Designing a nanobody against a Rieske domain-containing protein

A lone tryptophan sits on a strand of the target, a Rieske domain-containing protein from Alphaproteobacteria, in a site it shares with leucines, arginines and acidic side chains. The binder is a 119-residue nanobody. Every structure and every effect on binding described here is predicted by computation, not measured.

Target sequence: MNTDAASYIPLLPLADMPDGSVLAVEAAGRSIMLCHFEGRIHALDNMCSHAQEPLACGRMRLGWIACPAHGARFDLETGEALTGPASDPIATYAVRVVDGMIEVAI

Starting nanobody: EVQLVESGGGLVQPGGSLTLSCAASGFTVKDYDMAWYRQAPGKKRELVAGIDTDDTTFYMDSVKGRFTISRDNAKNSVYLQMNSLRAEDTAVYYCATMIELEGEEVMVWGQGTLVTVSS

This is the structural model for those sequences.
């Protein structure tokens, strides 16, 4: 048994998230946005740091997601606010795919 | 055929400047969001800067105030002006876009241009 294991939570099959898709899921009492972009799954808080709006209905482009309220853009890899009006990053979460299941560490 | 070709990379000293160019063919740059990515040795490719179809620009935190992305629709090209260069900016720089082909959005990448910042 390896030392210290992250607490990964199984969420849904990878097959249910085609490349280019964005989905909100509830995990451990949080709303998590999953993004499938360029063969990778990203997990971020599903809440714009400026507008308190869910991000999963936003537009995903070229490695960012745009908040539907005021167009603040966040980097999928880091959660950084790329444009105003947001200035604070959003949290990101480690993701793995095990036996075809997407799992996140919260 | 849709193609992106980067140029302008080279060796530059810290504090120096370079302008990268990205010539597009097979589509009109004014109609698409465009981005610059970079990949340093041993690291993941990361988004550096983007410009949307309304000419709103955005940048990763580490380059804000130093890099400027711009578009020249007459030359069907996108540029990255890089000022106050640092050693950590050393990377292969890629131009990218998403276009719709046969009902699917796909990423199109250039071949990359190497920027080396070294004293």
């Amino acid at each position: 048994m390896n030392t210290d294991a992250a607490s990964y939570i199984p969420l849904l099959p990878l097959a249910d998230m085609p490349d280019g898709s964005v989905l909100a899921v509830e995990a451990a009492g949080r709303s998590i946005m999953l993004c499938h972009f360029e063969g990778r799954i990203h997990a971020l808080d599903n809440m714009c740091s400026h507008a308190q709006e869910p991000l999963a209905c936003g537009r995903m482009r070229l490695g960012w997601i745009a908040c539907p309220a005021h167009g603040a853009r966040f980097d999928l890899e880091t959660g950084e606010a790329l444009t105003g009006p947001a200035s604070d990053p959003i949290a990101t979460y480690a993701v793995r795919v095990v036996d075809g299941m997407i799992e996140v560490a919260i | 055929e849709v193609q992106l070709v980067e140029s302008g990379g080279g060796l530059v000293q810290p504090g120096g400047s370079l302008t990268l160019s990205c010539a597009a063919s097979g589509f009109t740059v004014k109609d698409y969001d465009m981005a610059w990515y970079r990949q340093a040795p041993g690291k993941k490719r990361e988004l550096v800067a983007g410009i949307d179809t309304d000419d709103t620009t955005f940048y990763m935190d580490s380059v804000k105030g130093r890099f400027t992305i711009s578009r020249d629709n007459a030359k069907n090209s996108v540029y990255l002006q890089m000022n106050s260069l640092r050693a950590e900016d050393t990377a292969v720089y890629y131009c990218a876009t998403m276009i719709e082909l046969e009902g699917e959005e796909v990423m199109v990448w250039g071949q990359g241009t190497l920027v080396t910042v070294s004293s």

Numbering is sequential along each chain, not by an antibody scheme. Target residues are marked as such, and all others are the binder's.

At the start, Leu47 and Phe58 rest against target Trp64, while Ala35, Met98 and Met107 gather around target Leu62 in the adjoining loop. Asp33 and Glu105 form salt bridges with target Arg61, and Asp52 with target Arg73. Each variant is made from the working design, the best so far, and compared with it.

1. Q: If I introduce leucine in place of Met98 and valine in place of Glu105, both in CDR3, does predicted binding go down? A: No, it holds steady. Leucine covers target Arg61 and Leu62 as methionine does, but valine gives up the salt bridge to that arginine. Elsewhere, Asp61 leaves target Glu80 while Asp54 and Thr56 reach target Arg73, so gains may offset losses. Neither mutation is kept.

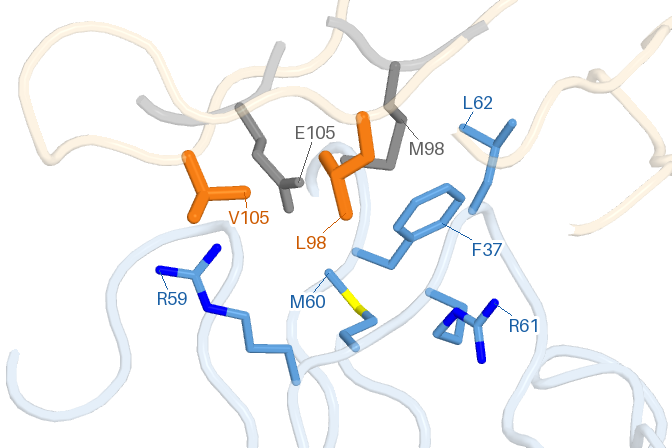
Leu98 and Val105 (orange) replace Met98 and Glu105 (gray), with target residues including Arg61 and Leu62 in blue. These views use one predicted model apiece and draw its polar contacts as dashes; the text goes by what most predictions agree on, which may be fewer bonds.

2. Q: Is predicted binding preserved with glutamate in place of Asp52 in CDR2 and lysine in place of Met98? A: Preserved and improved. Glu52 keeps the salt bridge to target Arg73, adds one to target Arg61, and both touches and hydrogen-bonds to target Trp64, plausibly through its longer reach. Lys98 stays against target Leu62 and hydrogen-bonds to the backbone of target Arg61, although Glu105 loses its salt bridge. The credit belongs to the pair, and both enter the working design.

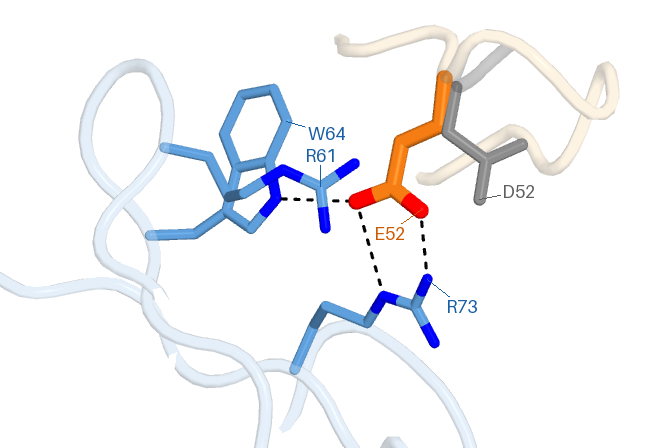
Glutamate in place of Asp52, with target Arg61, Trp64 and Arg73.

3. Q: Where does methionine in place of Gly50 in CDR2 land relative to the working design? A: Far below it in predicted binding. Glycine only grazes target Trp64, and with methionine no reliable complex emerges. There is probably too little room beside the ring for a long side chain.

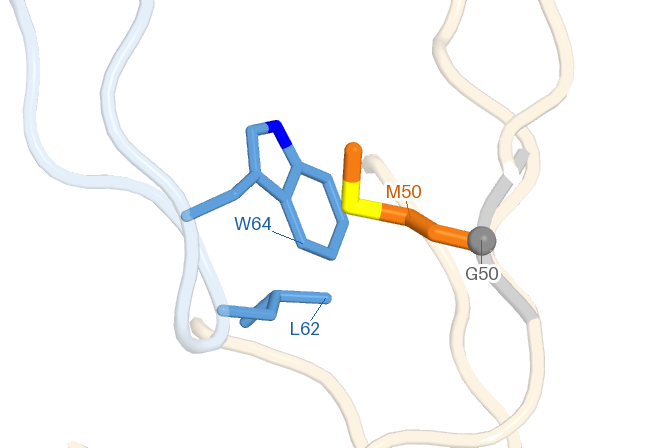
Methionine in place of Gly50, overlaid on the earlier pose beside target Leu62 and Trp64.

4. Q: I need a binder at least as good as the working design. Does tryptophan in place of Asp33 in CDR1 clear that bar? A: No, it is predicted to fall far short. Aspartate pairs with target Arg61 and touches target Leu62, whereas the variant has no dependable placement. Lost charge, added bulk or both could be responsible.

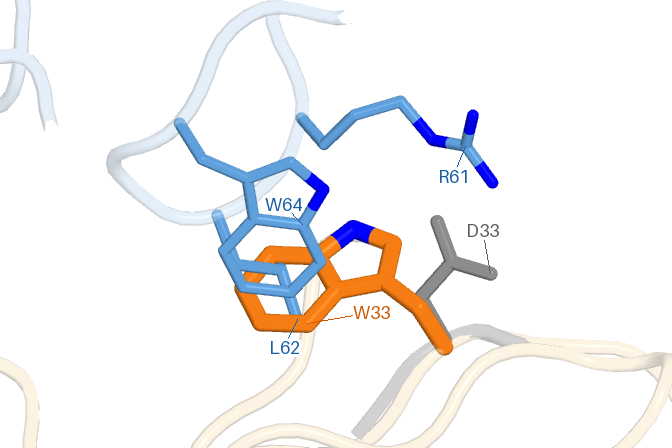
Tryptophan in place of Asp33, overlaid on the earlier pose with target Arg61, Leu62 and Trp64.

5. Q: If I introduce tryptophan in place of Glu52, does predicted binding go down? A: Yes, it drops sharply, and the binding geometry becomes uncertain. A large neutral ring cannot reproduce glutamate's salt bridges to target Arg61 and Arg73, and it may also crowd target Trp64.

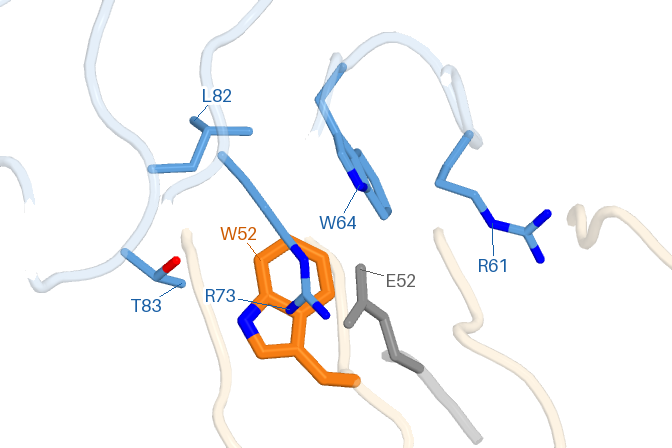
Tryptophan in place of Glu52, with target Arg61, Trp64 and Arg73.

6. Q: Is predicted binding preserved with phenylalanine in place of Thr97 in CDR3? A: No, it is reduced. Either residue merely brushes target Leu62, so the contacts do not explain the loss.

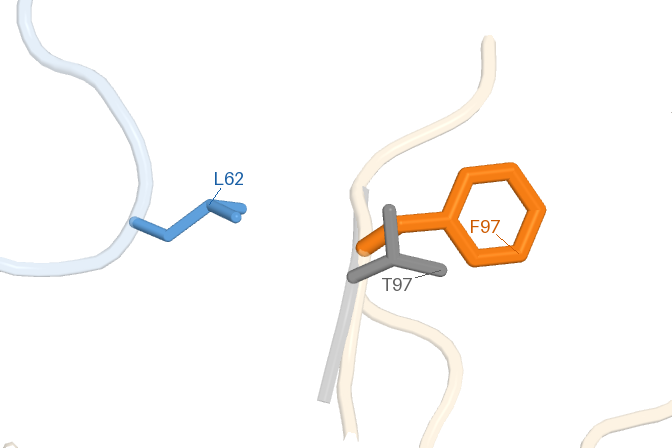
Phenylalanine in place of Thr97, near target Leu62.

7. Q: Where does serine in place of Lys98 land relative to the working design? A: On par, by prediction. Serine loses the hydrogen bond to the backbone of target Arg61 and most of the contact with target Leu62. These seem dispensable, which hints that Glu52 matters more in variant 2. Lysine stays.

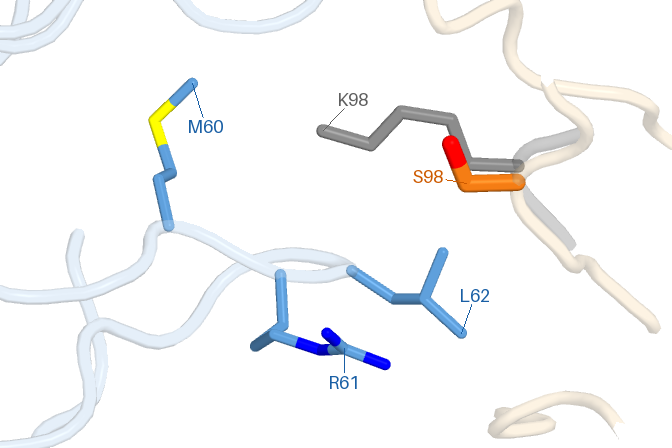
Serine in place of Lys98, with target Met60, Arg61 and Leu62.

8. Q: Does glutamine in place of Asp33 clear the bar set by the working design? A: No, its predicted binding falls far short, with no trustworthy pose. Glutamine is polar but longer and uncharged. Taken with the tryptophan result, this suggests that a short acid is what suits the space beside target Arg61.

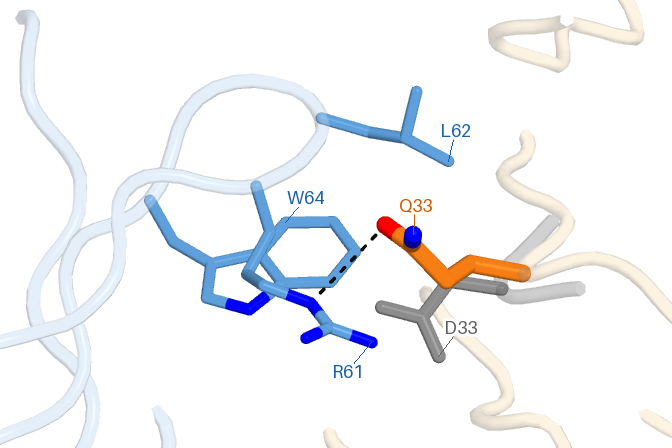
Glutamine in place of Asp33, with target Arg61, Leu62 and Trp64.

9. Q: If I introduce isoleucine in place of Ala35 in CDR1, does predicted binding go down? A: Yes, steeply. Alanine's methyl group nestles against target Leu62 and Trp64, while the variant cannot be placed with confidence. The spot is hydrophobic but apparently too tight for a branched side chain.

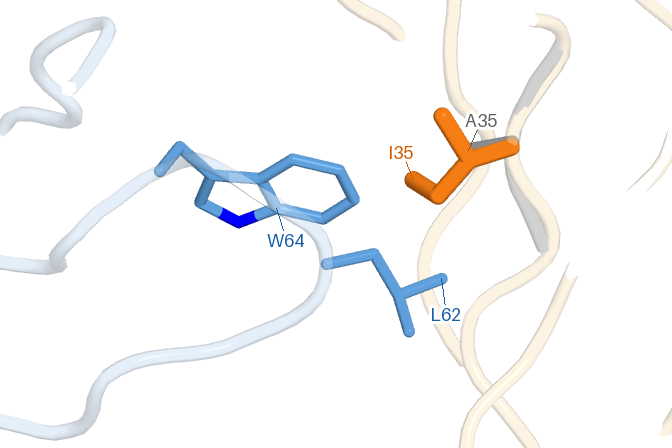
Isoleucine in place of Ala35, overlaid on the earlier pose with target Leu62 and Trp64.

10. Q: Is predicted binding preserved with leucine in place of Ala35 and phenylalanine in place of Tyr59 in CDR2? A: No, it is greatly reduced, and no convincing complex forms. Tyr59 only skims target Leu82, so crowding at position 35 is the likelier cause, as with isoleucine. The two mutations are not separated, however.

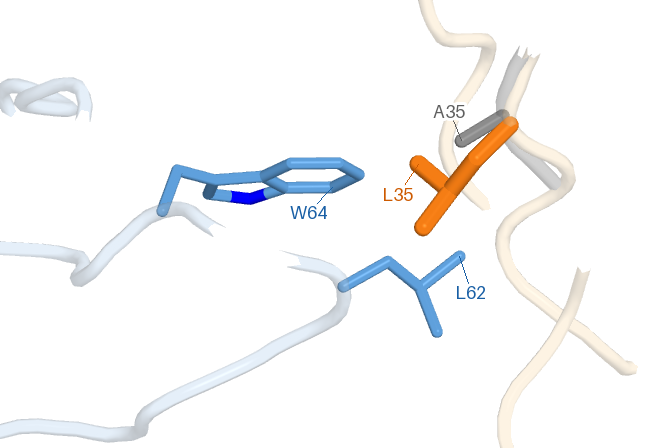
Leucine in place of Ala35, overlaid on the earlier pose with target Leu62 and Trp64.

11. Q: Where does phenylalanine in place of Met34 in CDR1 land relative to the working design? A: Above it in predicted binding. Both residues have only marginal contact with target Leu62 and Trp64, leaving the gain unexplained. This position usually faces a nanobody's core, so the ring might steady its neighbours Asp33 and Ala35. Phe34 is carried forward.

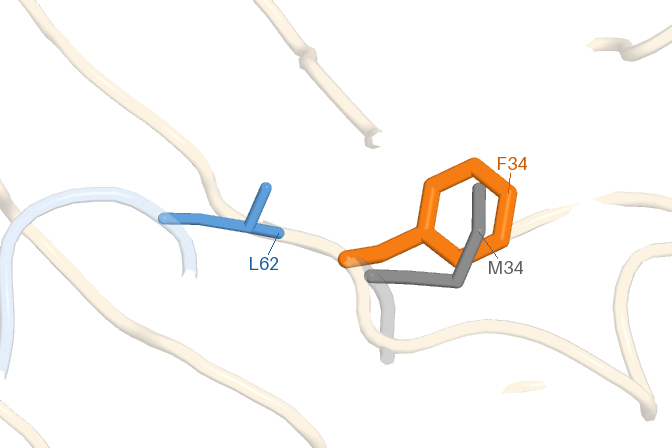
Phenylalanine in place of Met34, near target Leu62.

12. Q: I need to match the working design at least. Does tyrosine in place of Phe58 in CDR2 manage that? A: No, it is predicted to fall short. Tyrosine keeps the packing against target Trp64, Leu82 and Thr83 and adds a hydrogen bond to the tryptophan. But Ala35 and Leu47 lose contact with that ring, and Asp33 loses its salt bridge to target Arg61. Accommodating the hydroxyl seems to cost more than it earns.

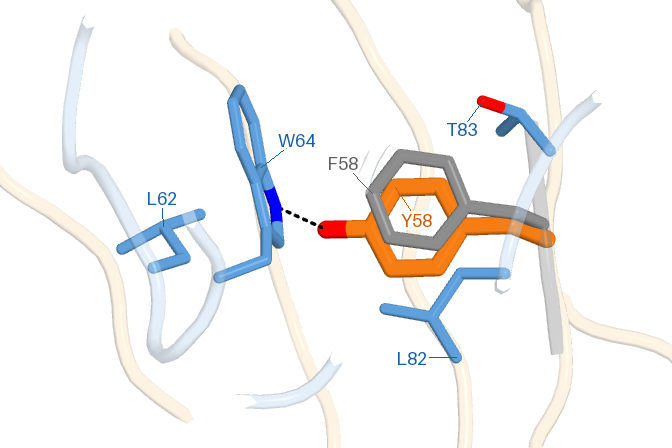
Tyrosine in place of Phe58, with target Trp64, Leu82 and Thr83.

13. Q: If I introduce tryptophan in place of Asp33 now that Phe34 is present, does predicted binding go down? A: Yes, it again drops heavily, leaving no reliable pose. The new neighbour evidently cannot make up for aspartate's contacts with target Arg61 and Leu62.

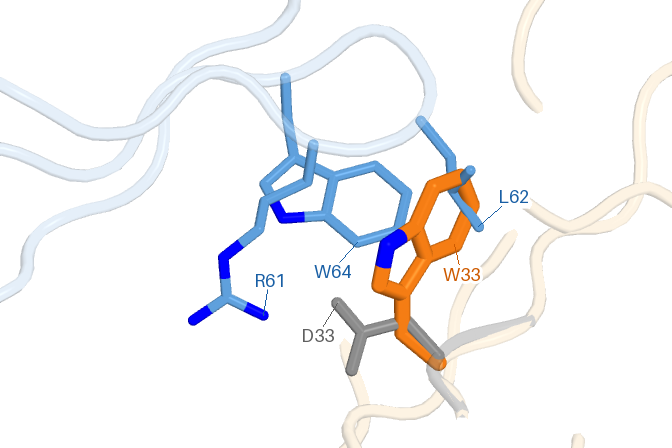
Tryptophan in place of Asp33, superimposed on the earlier pose near target Arg61, Leu62 and Trp64.

14. Q: Is predicted binding preserved with glutamate in place of Gly50 and leucine in place of Ala96 in CDR3? A: No, it is much reduced. Gly50 lightly touches target Trp64, as Ala96 does target Leu62, and enlarging both leaves the complex ill defined. Crowding at position 50 would fit the methionine result, but Leu96 may contribute.

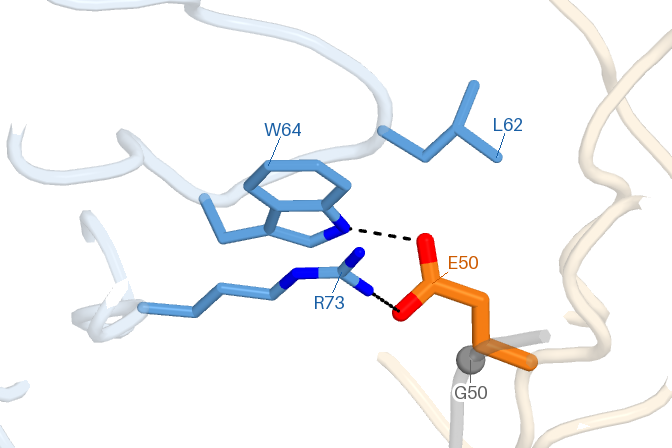
Glutamate in place of Gly50, with target Leu62, Trp64 and Arg73.

15. Q: Where does glycine in place of Phe58 land relative to the working design? A: Far above it in predicted binding. The ring's packing against target Trp64, Leu82 and Thr83 disappears, and Trp109 loses its hold on target Glu38. In exchange, Tyr59 forms a backbone-to-backbone hydrogen bond with target Leu82, Leu47 meets the same leucine, and Glu52 settles against target Arg61. Removing the ring probably lets the backbones draw closer. Gly58 joins the working design.

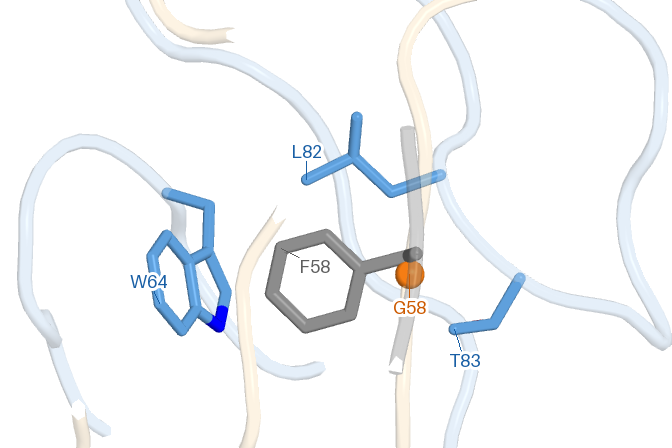
Glycine in place of Phe58, with target Trp64, Leu82 and Thr83.

16. Q: Does serine in place of Gly50 clear the working design's bar? A: No, predicted binding falls short. Serine makes fuller contact with target Trp64 than glycine does, but Met60 comes away from target Asp75 and Leu82. Even a small side chain here may wedge the surfaces apart.

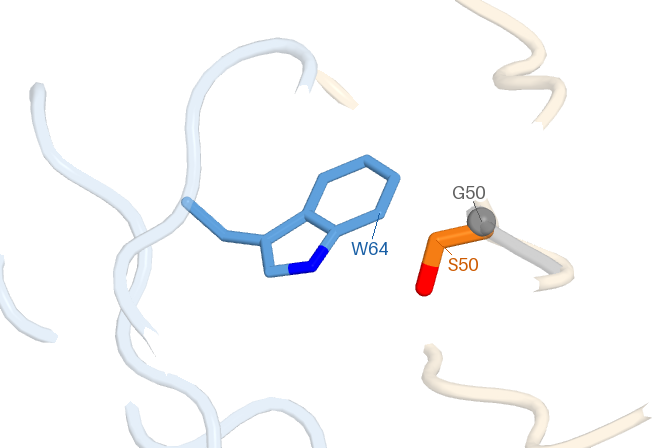
Serine in place of Gly50, beside target Trp64.

17. Q: If I introduce valine in place of Ile51 in CDR2, does predicted binding go down? A: No, it holds steady. Both are branched and hydrophobic, and both scarcely reach target Trp64, so the interface presumably changes little. Isoleucine stays.

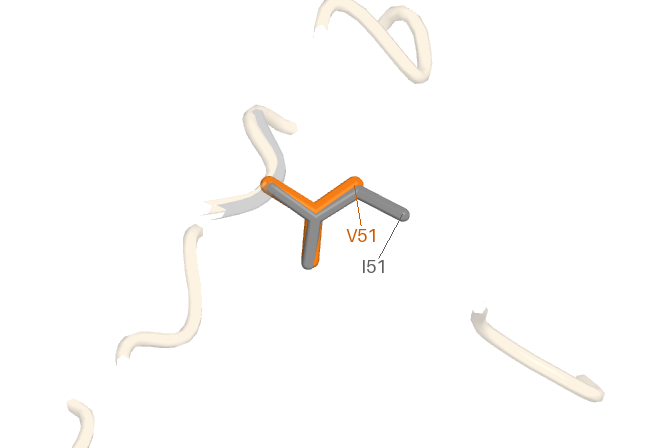
Valine in place of Ile51, with no target residue close enough to draw.

18. Q: Is predicted binding preserved with serine in place of Thr28 in CDR1? A: Yes, essentially preserved. Neither makes lasting contact with the target, which likely explains the tolerance. The mutation is not kept.

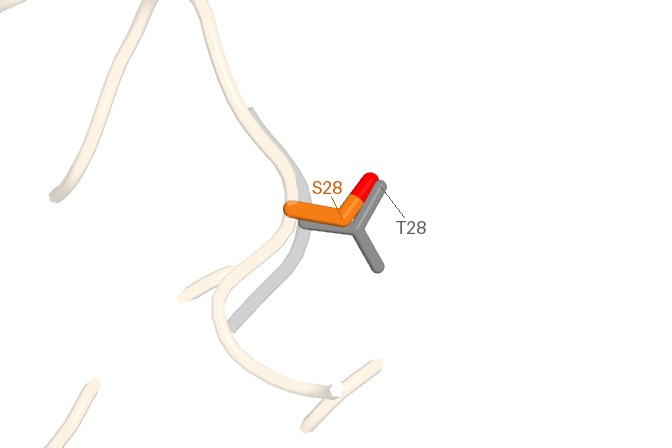
Serine in place of Thr28, with no target residue near enough to show.

19. Q: Where does the variant with glutamine in place of Tyr59 and aspartate in place of Lys98 land relative to the working design? A: Far below it in predicted binding. Gln59 retains the backbone hydrogen bond to target Leu82, and Asp98 rests on target Leu62, which lysine by now only grazes. Yet Asp33 loses its packing with target Leu62, Glu52 its packing with target Arg61, and Lys64 its hydrogen bond to the backbone of target Ala81. Another acid near Asp33 might disturb the fit, but neither mutation is isolated.

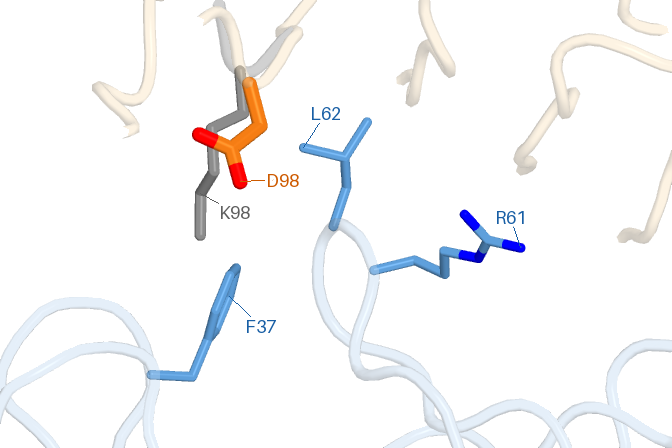
Aspartate in place of Lys98, with target Phe37, Arg61 and Leu62.

The best design overall is variant 15, carrying Phe34, Glu52, Gly58 and Lys98. It is predicted to bind far better than the start, with a confidently modelled interface.

Final nanobody: EVQLVESGGGLVQPGGSLTLSCAASGFTVKDYDFAWYRQAPGKKRELVAGIETDDTTGYMDSVKGRFTISRDNAKNSVYLQMNSLRAEDTAVYYCATKIELEGEEVMVWGQGTLVTVSS

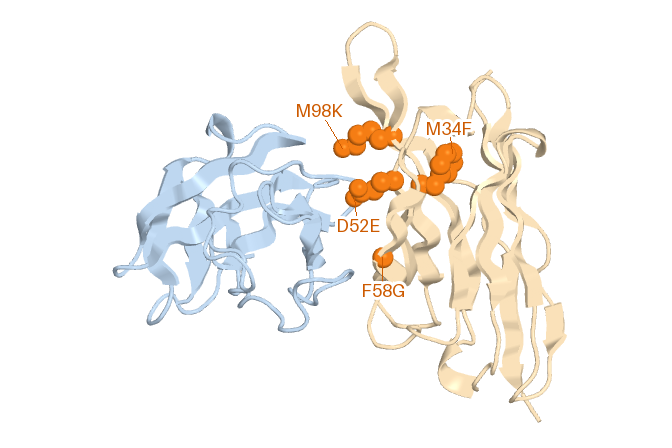
The final complex, with the target pale blue, the binder pale orange and side chains that differ from the start as orange spheres.

The predictions favor a binder that offers acids to the target's arginines and leaves room for its tryptophan. Aspartate at 33 pairs with target Arg61, and glutamate at 52 spans target Arg61 and Arg73. Around target Trp64, small residues do best: alanine at 35 and glycine at 50 and 58. Phenylalanine at 34 helps, perhaps indirectly.

Leu47, Met60 and Met107 supply hydrophobic packing, Tyr37, Tyr59 and Lys64 hydrogen-bond to the target's backbone, and Lys44 pairs with target Glu77, though none is varied alone. Positions 28 and 51 tolerate conservative changes, and 98 accepts serine as readily as lysine.

The predictions argue against neutral replacements at 33 or 52, larger side chains at 35, 50 or 97, an aromatic ring at 58, and Gln59 combined with Asp98. On this target, a new local contact is a poor trade when it displaces others across the interface.